Mutations at the interface of a helical minibinder and an RlpA family protein

The starting design was an 88-residue minibinder that rested mainly through its first two helices on the target, a septal ring lytic transglycosylase RlpA family protein from Nibrella. All structures and outcomes described here were computed, and none was measured in a laboratory.

Target sequence: MIFHNRLGKQSGTLSGRNLILGLCCMVYLAACNATTSSDTQKVLETQNGMATYYSKWFQGKETANGENFDNRDPTAAHRTYPLGTVVRVTNLEEGGKSVVVRINDRGPYGENWEEGTIIDLSQAAAKQLGMMKDGQVDVKVEVLTWGDNQRVDEPK

Starting binder sequence: SRSREEREERRRRVYRRLMKELKEKKKEFEEMLKEGKKLSPEEIEEIREAIEEYREVIDETDLLEDEREQLKDMLEELEELLEELENQ

In silico complex, binder last:
Amino acid sequence: MIFHNRLGKQSGTLSGRNLILGLCCMVYLAACNATTSSDTQKVLETQNGMATYYSKWFQGKETANGENFDNRDPTAAHRTYPLGTVVRVTNLEEGGKSVVVRINDRGPYGENWEEGTIIDLSQAAAKQLGMMKDGQVDVKVEVLTWGDNQRVDEPK
Amino acid sequence: SRSREEREERRRRVYRRLMKELKEKKKEFEEMLKEGKKLSPEEIEEIREAIEEYREVIDETDLLEDEREQLKDMLEELEELLEELENQ
């Protein structure tokens, strides 16, 4: 009911002077954000665990969100994050190397999960993280944007 | 920050995972042969590319030499099965 109150509609959007002032502020803030965008990204959740990467045998197979898996894409599997969630993964063993990936699949399951693996990376993401020599590394996973579980073959 | 023992345990886990994947793929190829399944030339080439990329992973990964040789022997078995699948 408070959100249905006209107070919010009347407070800033109806004045031509306020509109012009708001536009200038938005342009100024956008320029500032362009110079500091990485510093303004809020982390919505953090999870620690291990990362592995996809087998080459999975190339071209369908992921949980309906995409065809491509080891060249910056994507990953997670057990519970909504599909479409964007995360930053940091290799805790290699001086802070990180990669930003989109969750498009489910897993890990079985022994990998039981041994502490929380995320499976595409090989491109794993290479950027500097983990190929180790095969498995301790990571920090930071949620940047929650997904909406949208499949690519379904209209929103 | 990793102790020697922790690095050796990780190496063993990674070796077991890679070997399990290859053994599972070998069983899959053996079942395809039993069923007389025909693979398209495109499917054969995709598998061939995957085997070569797996070889690159084995070469790049920190493994003992006998672990690496065992994984490569399994890849050779897969290549032989793939040739049988291609020729059936």

The binder's N-terminal loop and first helix presented a row of basic side chains to the target's acidic E93, E111, E115, D134 and D138. The binder's K25, A50, I51 and Y54 gathered around the target's W57, while its E60 and D62 lay against the target's M132 and K133. Each design was built on the best one so far, termed the baseline, and compared with it.

The first design carried R10Y/R17K. The binder's R10 had formed salt bridges with the target's E93 and D134 and a hydrogen bond to the backbone of Q136, and R17 had hydrogen-bonded to the target's N112. The design came out far behind in the prediction and could not be placed reliably on the target. Losing the charge that tied two acidic residues together was a plausible cause, although the shorter lysine may have contributed.

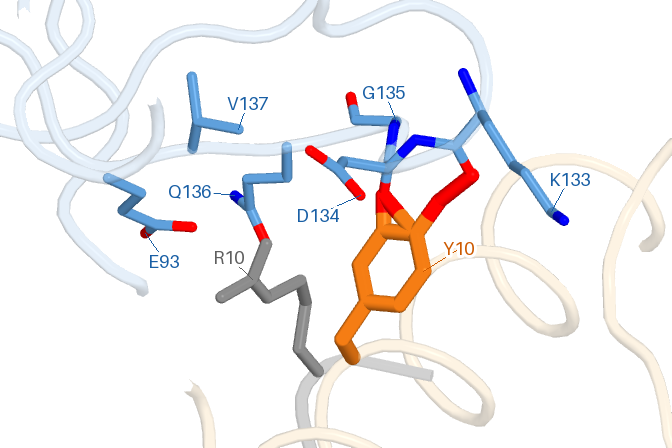
R10Y beside target residues E93, D134 and Q136, with the old side chain in gray, the new one in orange and the target's residues in blue. Each close-up shows one of several predicted models, with close polar atoms joined by dashes; the discussion ignores those that don't recur across predictions.

R2K/Y54H changed an N-terminal arginine paired with the target's E93 and D138, and a second-helix tyrosine resting on the target's W57. This design was predicted to bind more tightly and became the baseline. K2 kept both salt bridges, H54 added a hydrogen bond to W57, and the binder's E21 gained contacts with the target's S55 and W57. The extra polar contacts may have helped, but neither mutation was tested alone.

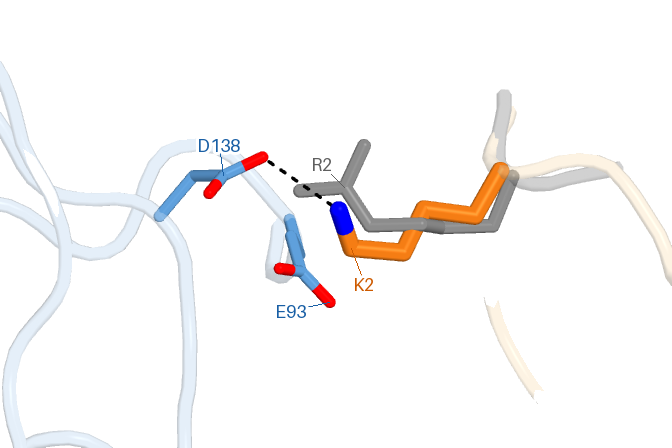
R2K with target residues E93 and D138.

R10H/E53K replaced the arginine bridging the target's E93 and D134, along with a glutamate paired with the target's K56. Predicted binding was much weaker, and no dependable arrangement of the complex emerged. Histidine is short and mostly uncharged, and K53 would have faced another lysine, so either mutation could have spoiled the charge match.

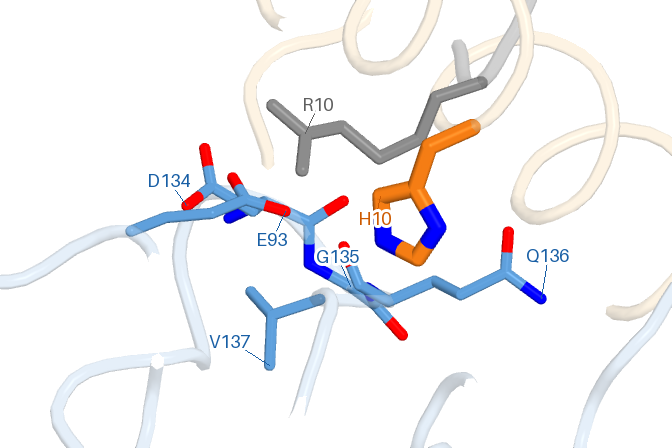
R10H near target residues E93, D134 and Q136, with the variant laid onto the earlier design's pose.

In K25P/E60Y, the original lysine had touched the target's W57 and the glutamate its M132. The prediction put this design level with the baseline, which was retained. P25 lay against the target's W57 and F3, Y60 still met M132, and the binder's E21 exchanged its earlier contacts with W57 and its bond to S55 for a backbone hydrogen bond with W57. Both positions apparently supplied contact surface without needing a charge.

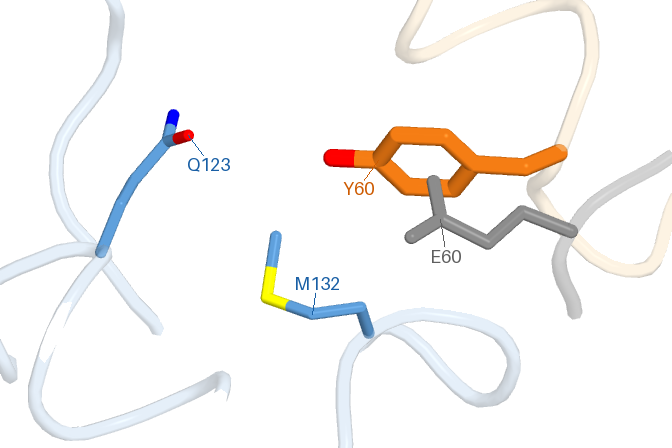
E60Y with target residues Q123 and M132.

R17F/K25P combined the same proline, in place of the lysine against the target's W57, with a change to R17, which in this baseline touched the target's T52 and hydrogen-bonded to the backbone of G135. It fell far behind in the prediction, with no trustworthy binding pose. Since K25P had been tolerated alongside E60Y, the likelier cause was R17F, whose ring could not donate that hydrogen bond.

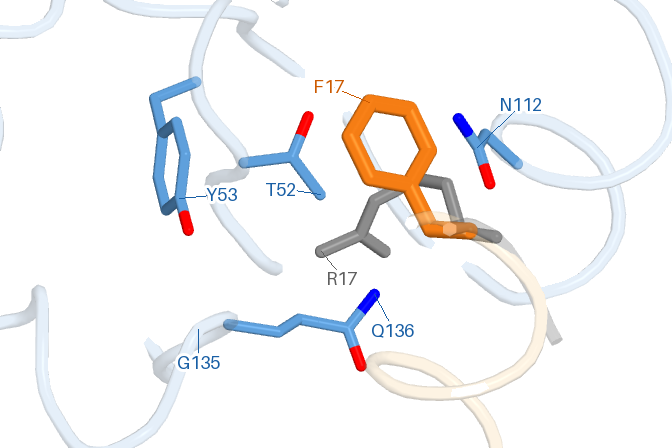
R17F near target residues T52, N112 and G135, with the variant laid onto the earlier design's pose.

R13L/V14A altered neighbors in the first helix. R13 had lain against the target's E115 and hydrogen-bonded to Q136, and V14 had sat on the target's G135. The pair was predicted to bind much more weakly. L13 touched Q136 without bonding to it, A14 only grazed the loop, and the binder's R10 lost the target's D134 while gaining bonds to D138 and Q136. The smaller side chains probably seated the helix less well on this loop, and a new bond from the binder's R17 to the target's T117 did not compensate.

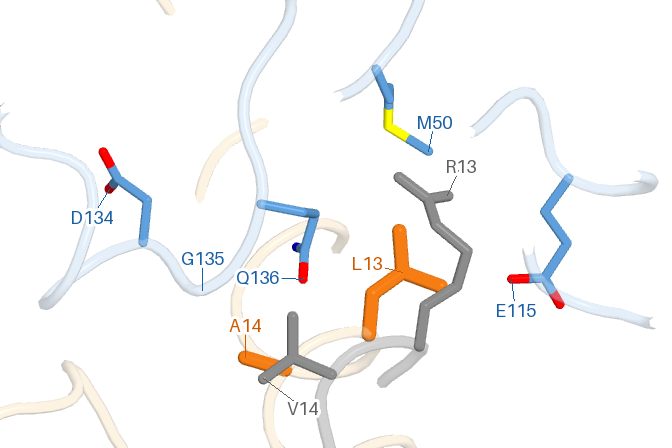
R13L/V14A with target residues E115, G135 and Q136.

L22D/L78V replaced leucines in the first and third helices that had only brushed the target's W57. The design came out behind in the prediction. D22 hydrogen-bonded to W57, and the binder's V78 and L75 rested against it, but the binder's K25 now lay near the target's like-charged K61. That repulsion, or the cost of putting an aspartate among hydrophobic side chains, may have outweighed the added contacts.

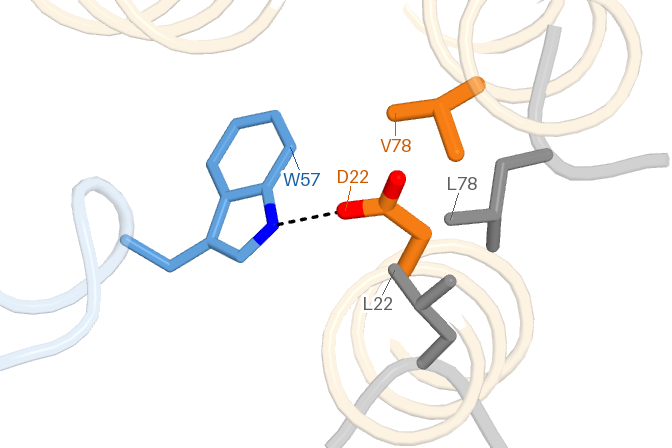
L22D/L78V around target residue W57.

R10P/I51P put prolines in place of the arginine bound to the target's E93, D134 and Q136 and an isoleucine against the target's W57. Much weaker binding was predicted, and the binder's position was left uncertain. Besides removing those side chains, proline lacks a backbone hydrogen-bond donor and could have distorted both helices.

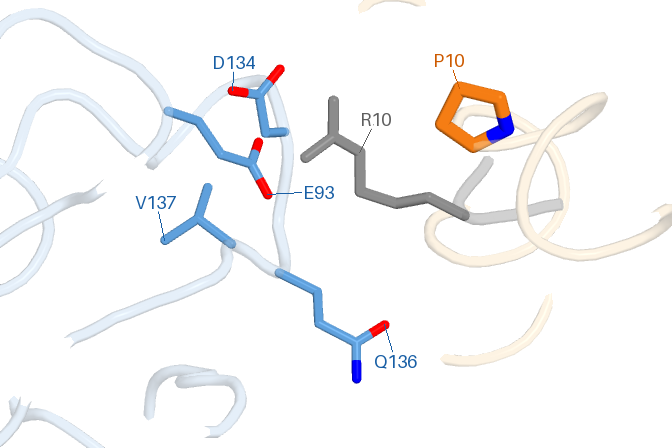
R10P with target residues E93, D134 and Q136.

I47N/E53D changed two second-helix residues, of which I47 had touched the target's W57 and E53 had formed a salt bridge with its K56. This design came out ahead in the prediction and became the baseline, carrying K2 and H54 forward. N47 hydrogen-bonded to W57, while the binder's H54 lost its own bond to that residue and E21 drew away. D53 stayed against K56 but traded the salt bridge for a hydrogen bond to the target's Q123. The shorter acid may have fitted better, though these exchanges did not clearly explain the gain.

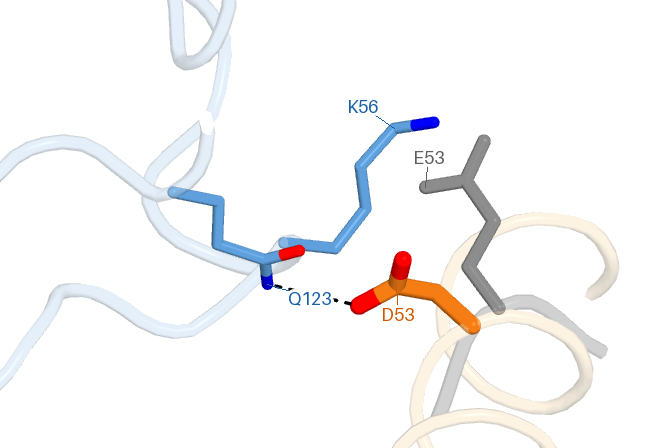
E53D with target residues K56 and Q123.

K20R/N47L substituted a lysine paired with the target's E111 and the asparagine bonded to its W57. Predicted binding was essentially unchanged, so neither mutation was kept. R20 preserved the salt bridge and added a hydrogen bond to the target's N112, L47 rested on W57, and the binder's H54 regained its bond to W57. Position 47 therefore seemed to accept either polar or nonpolar contact.

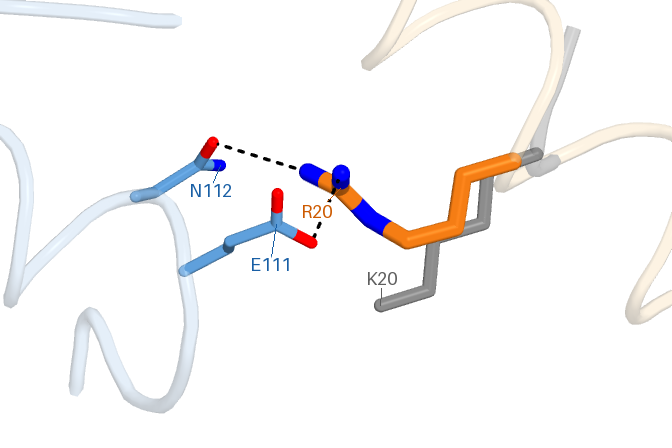
K20R with target residues E111 and N112.

In K2A/R13K, K2 had touched the target's E93 and paired with D138, while R13 had contacted the target's M50 and E115 and hydrogen-bonded to Q136. The design was predicted to bind more weakly. A2 made no lasting contact, and K13 only skimmed E115 and Q136. A salt bridge was gone, and lysine apparently could not reproduce the contacts of arginine's broad guanidinium group, but the two effects could not be separated.

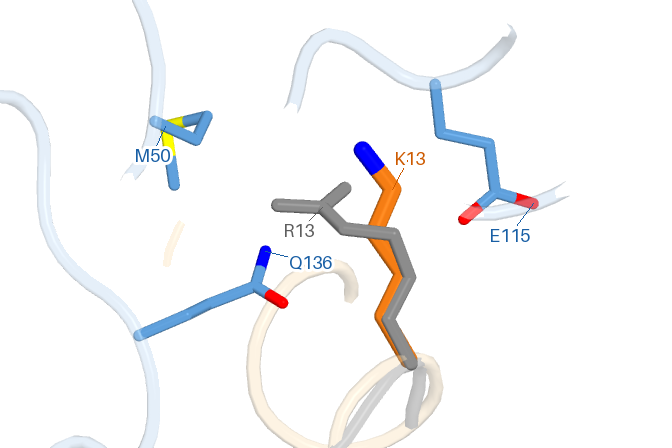
R13K with target residues M50, E115 and Q136.

R10A/H54L removed the arginine spanning the target's E93, D134 and Q136 and the histidine ring against its W57. The prediction placed it far behind the baseline. A10 scarcely reached Q136, L54 scarcely reached W57, and the binder's R17 lost its bond to the target's G135. Both ends of the interface had probably been loosened.

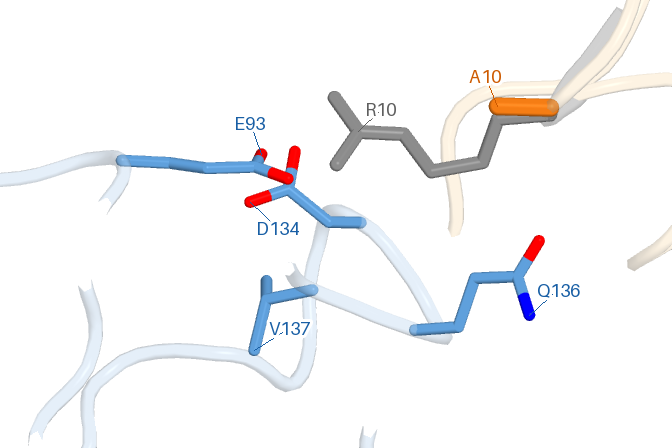
R10A with target residues E93, D134 and Q136.

H54Y/D62L restored the original tyrosine in place of the histidine on the target's W57, and replaced a loop aspartate whose backbone bonded to that of the target's K133. It drew level in the prediction, and the baseline stood. Y54 lay on W57 and hydrogen-bonded to the target's S55, while the binder's D53 swapped its bond to the target's Q123 for a salt bridge with K56. L62 kept the backbone bond, as expected of an interaction that does not use the side chain. Either ring seemed adequate at position 54.

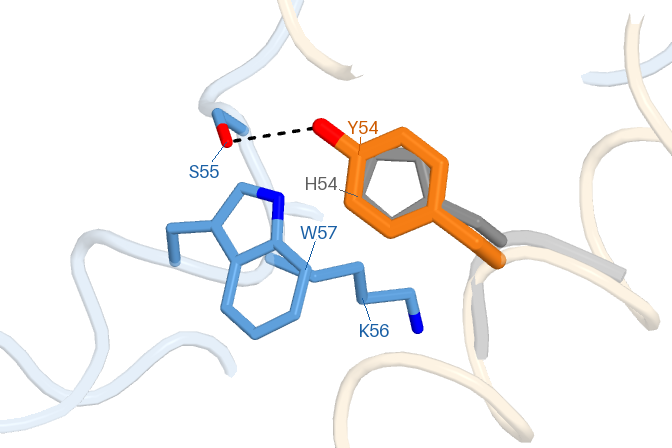
H54Y with target residues S55, K56 and W57.

V14L/E49F enlarged the valine on the target's G135 and replaced a glutamate that hardly touched its K56. The result was far weaker predicted binding. L14 still met G135 and F49 made no persistent contact, but the binder's R10 shifted from the target's D134 to D138, and the binder's D62 came close to the like-charged D134. R10 had also lost D134 in the design containing V14A, suggesting that valine set the spacing between helix and loop, although neither mutation was isolated.

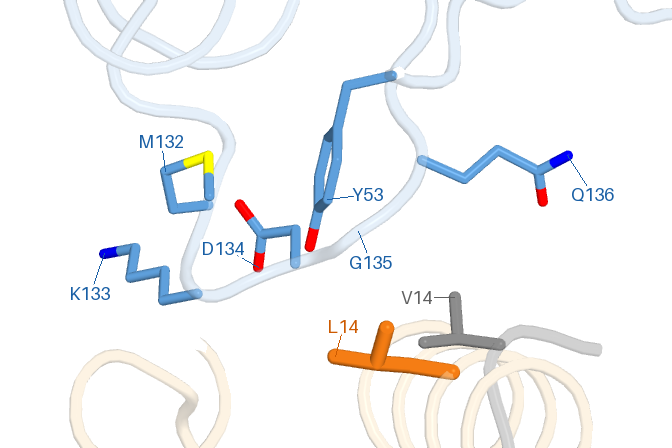
V14L with target residues D134, G135 and Q136.

R10Y/E21Y placed tyrosines at the arginine bridging the target's E93 and D134 and at a glutamate in marginal contact with its S55. This design came out behind in the prediction. Y10 rested on the target's M50, Q136 and D138 and hydrogen-bonded to D138, and Y21 touched the target's M1 and W57. The binder's R17 took over contacts with the target's E115 and Q136 that R13 lost. Tyrosine could thus be accommodated here, unlike in R10Y/R17K, but the rearranged contacts apparently did not make up for the missing salt bridges.

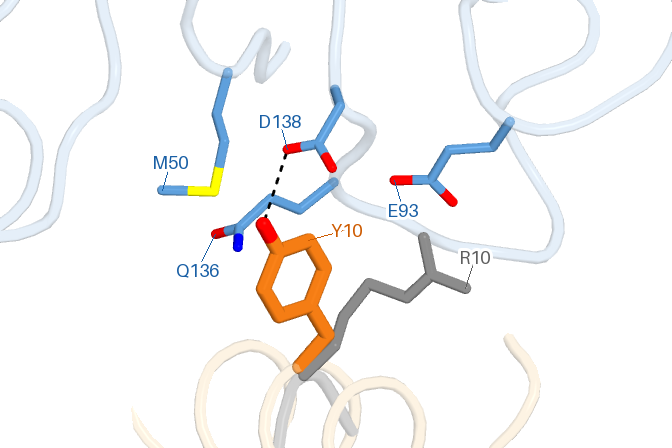
R10Y with target residues M50, E93, Q136 and D138, with the old binder laid onto the new pose.

The best design overall was the one obtained with I47N/E53D, which differed from the start by R2K/I47N/E53D/Y54H. It was predicted to bind more tightly than the starting design, and its interface was modelled with confidence.

Final binder sequence: SKSREEREERRRRVYRRLMKELKEKKKEFEEMLKEGKKLSPEEIEENREAIEDHREVIDETDLLEDEREQLKDMLEELEELLEELENQ

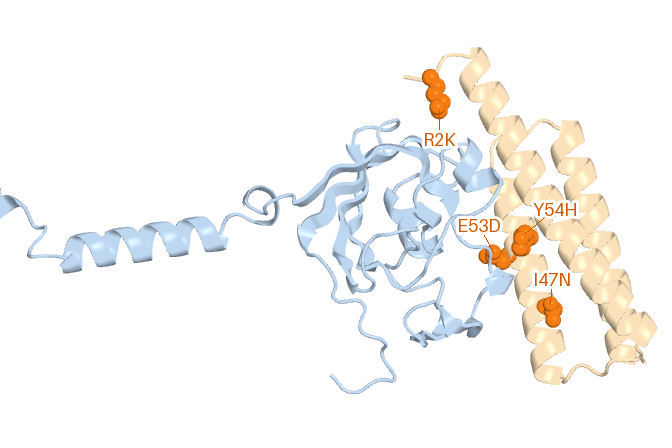
The whole final complex, with the target in pale blue, the binder in pale orange and the side chains that differ from the start as orange spheres.

Taken together, the predictions favored a basic first helix fitted closely to the target's D134–Q136 loop. The clearest preference was for arginine at binder position 10, reaching the target's E93, D134 and Q136, since every design that replaced it fell behind. Arginines at 13 and 17 and valine at 14 also appeared to support this contact, and either lysine or arginine served at 2 and 20, opposite the target's D138 and E111. Because mutations came in pairs, these individual preferences remained inferences.

Around the target's W57, the predictions favored a ring at binder position 54 and largely hydrophobic surroundings, with asparagine or leucine acceptable at 47. An acid at 53 suited the target's K56 and Q123, while binder positions 25, 60 and 62 tolerated quite different side chains. The changes to avoid were those that stripped charge or hydrogen-bond donors from the arginine row, resized V14, brought like charges together, or put proline at 10 and 51.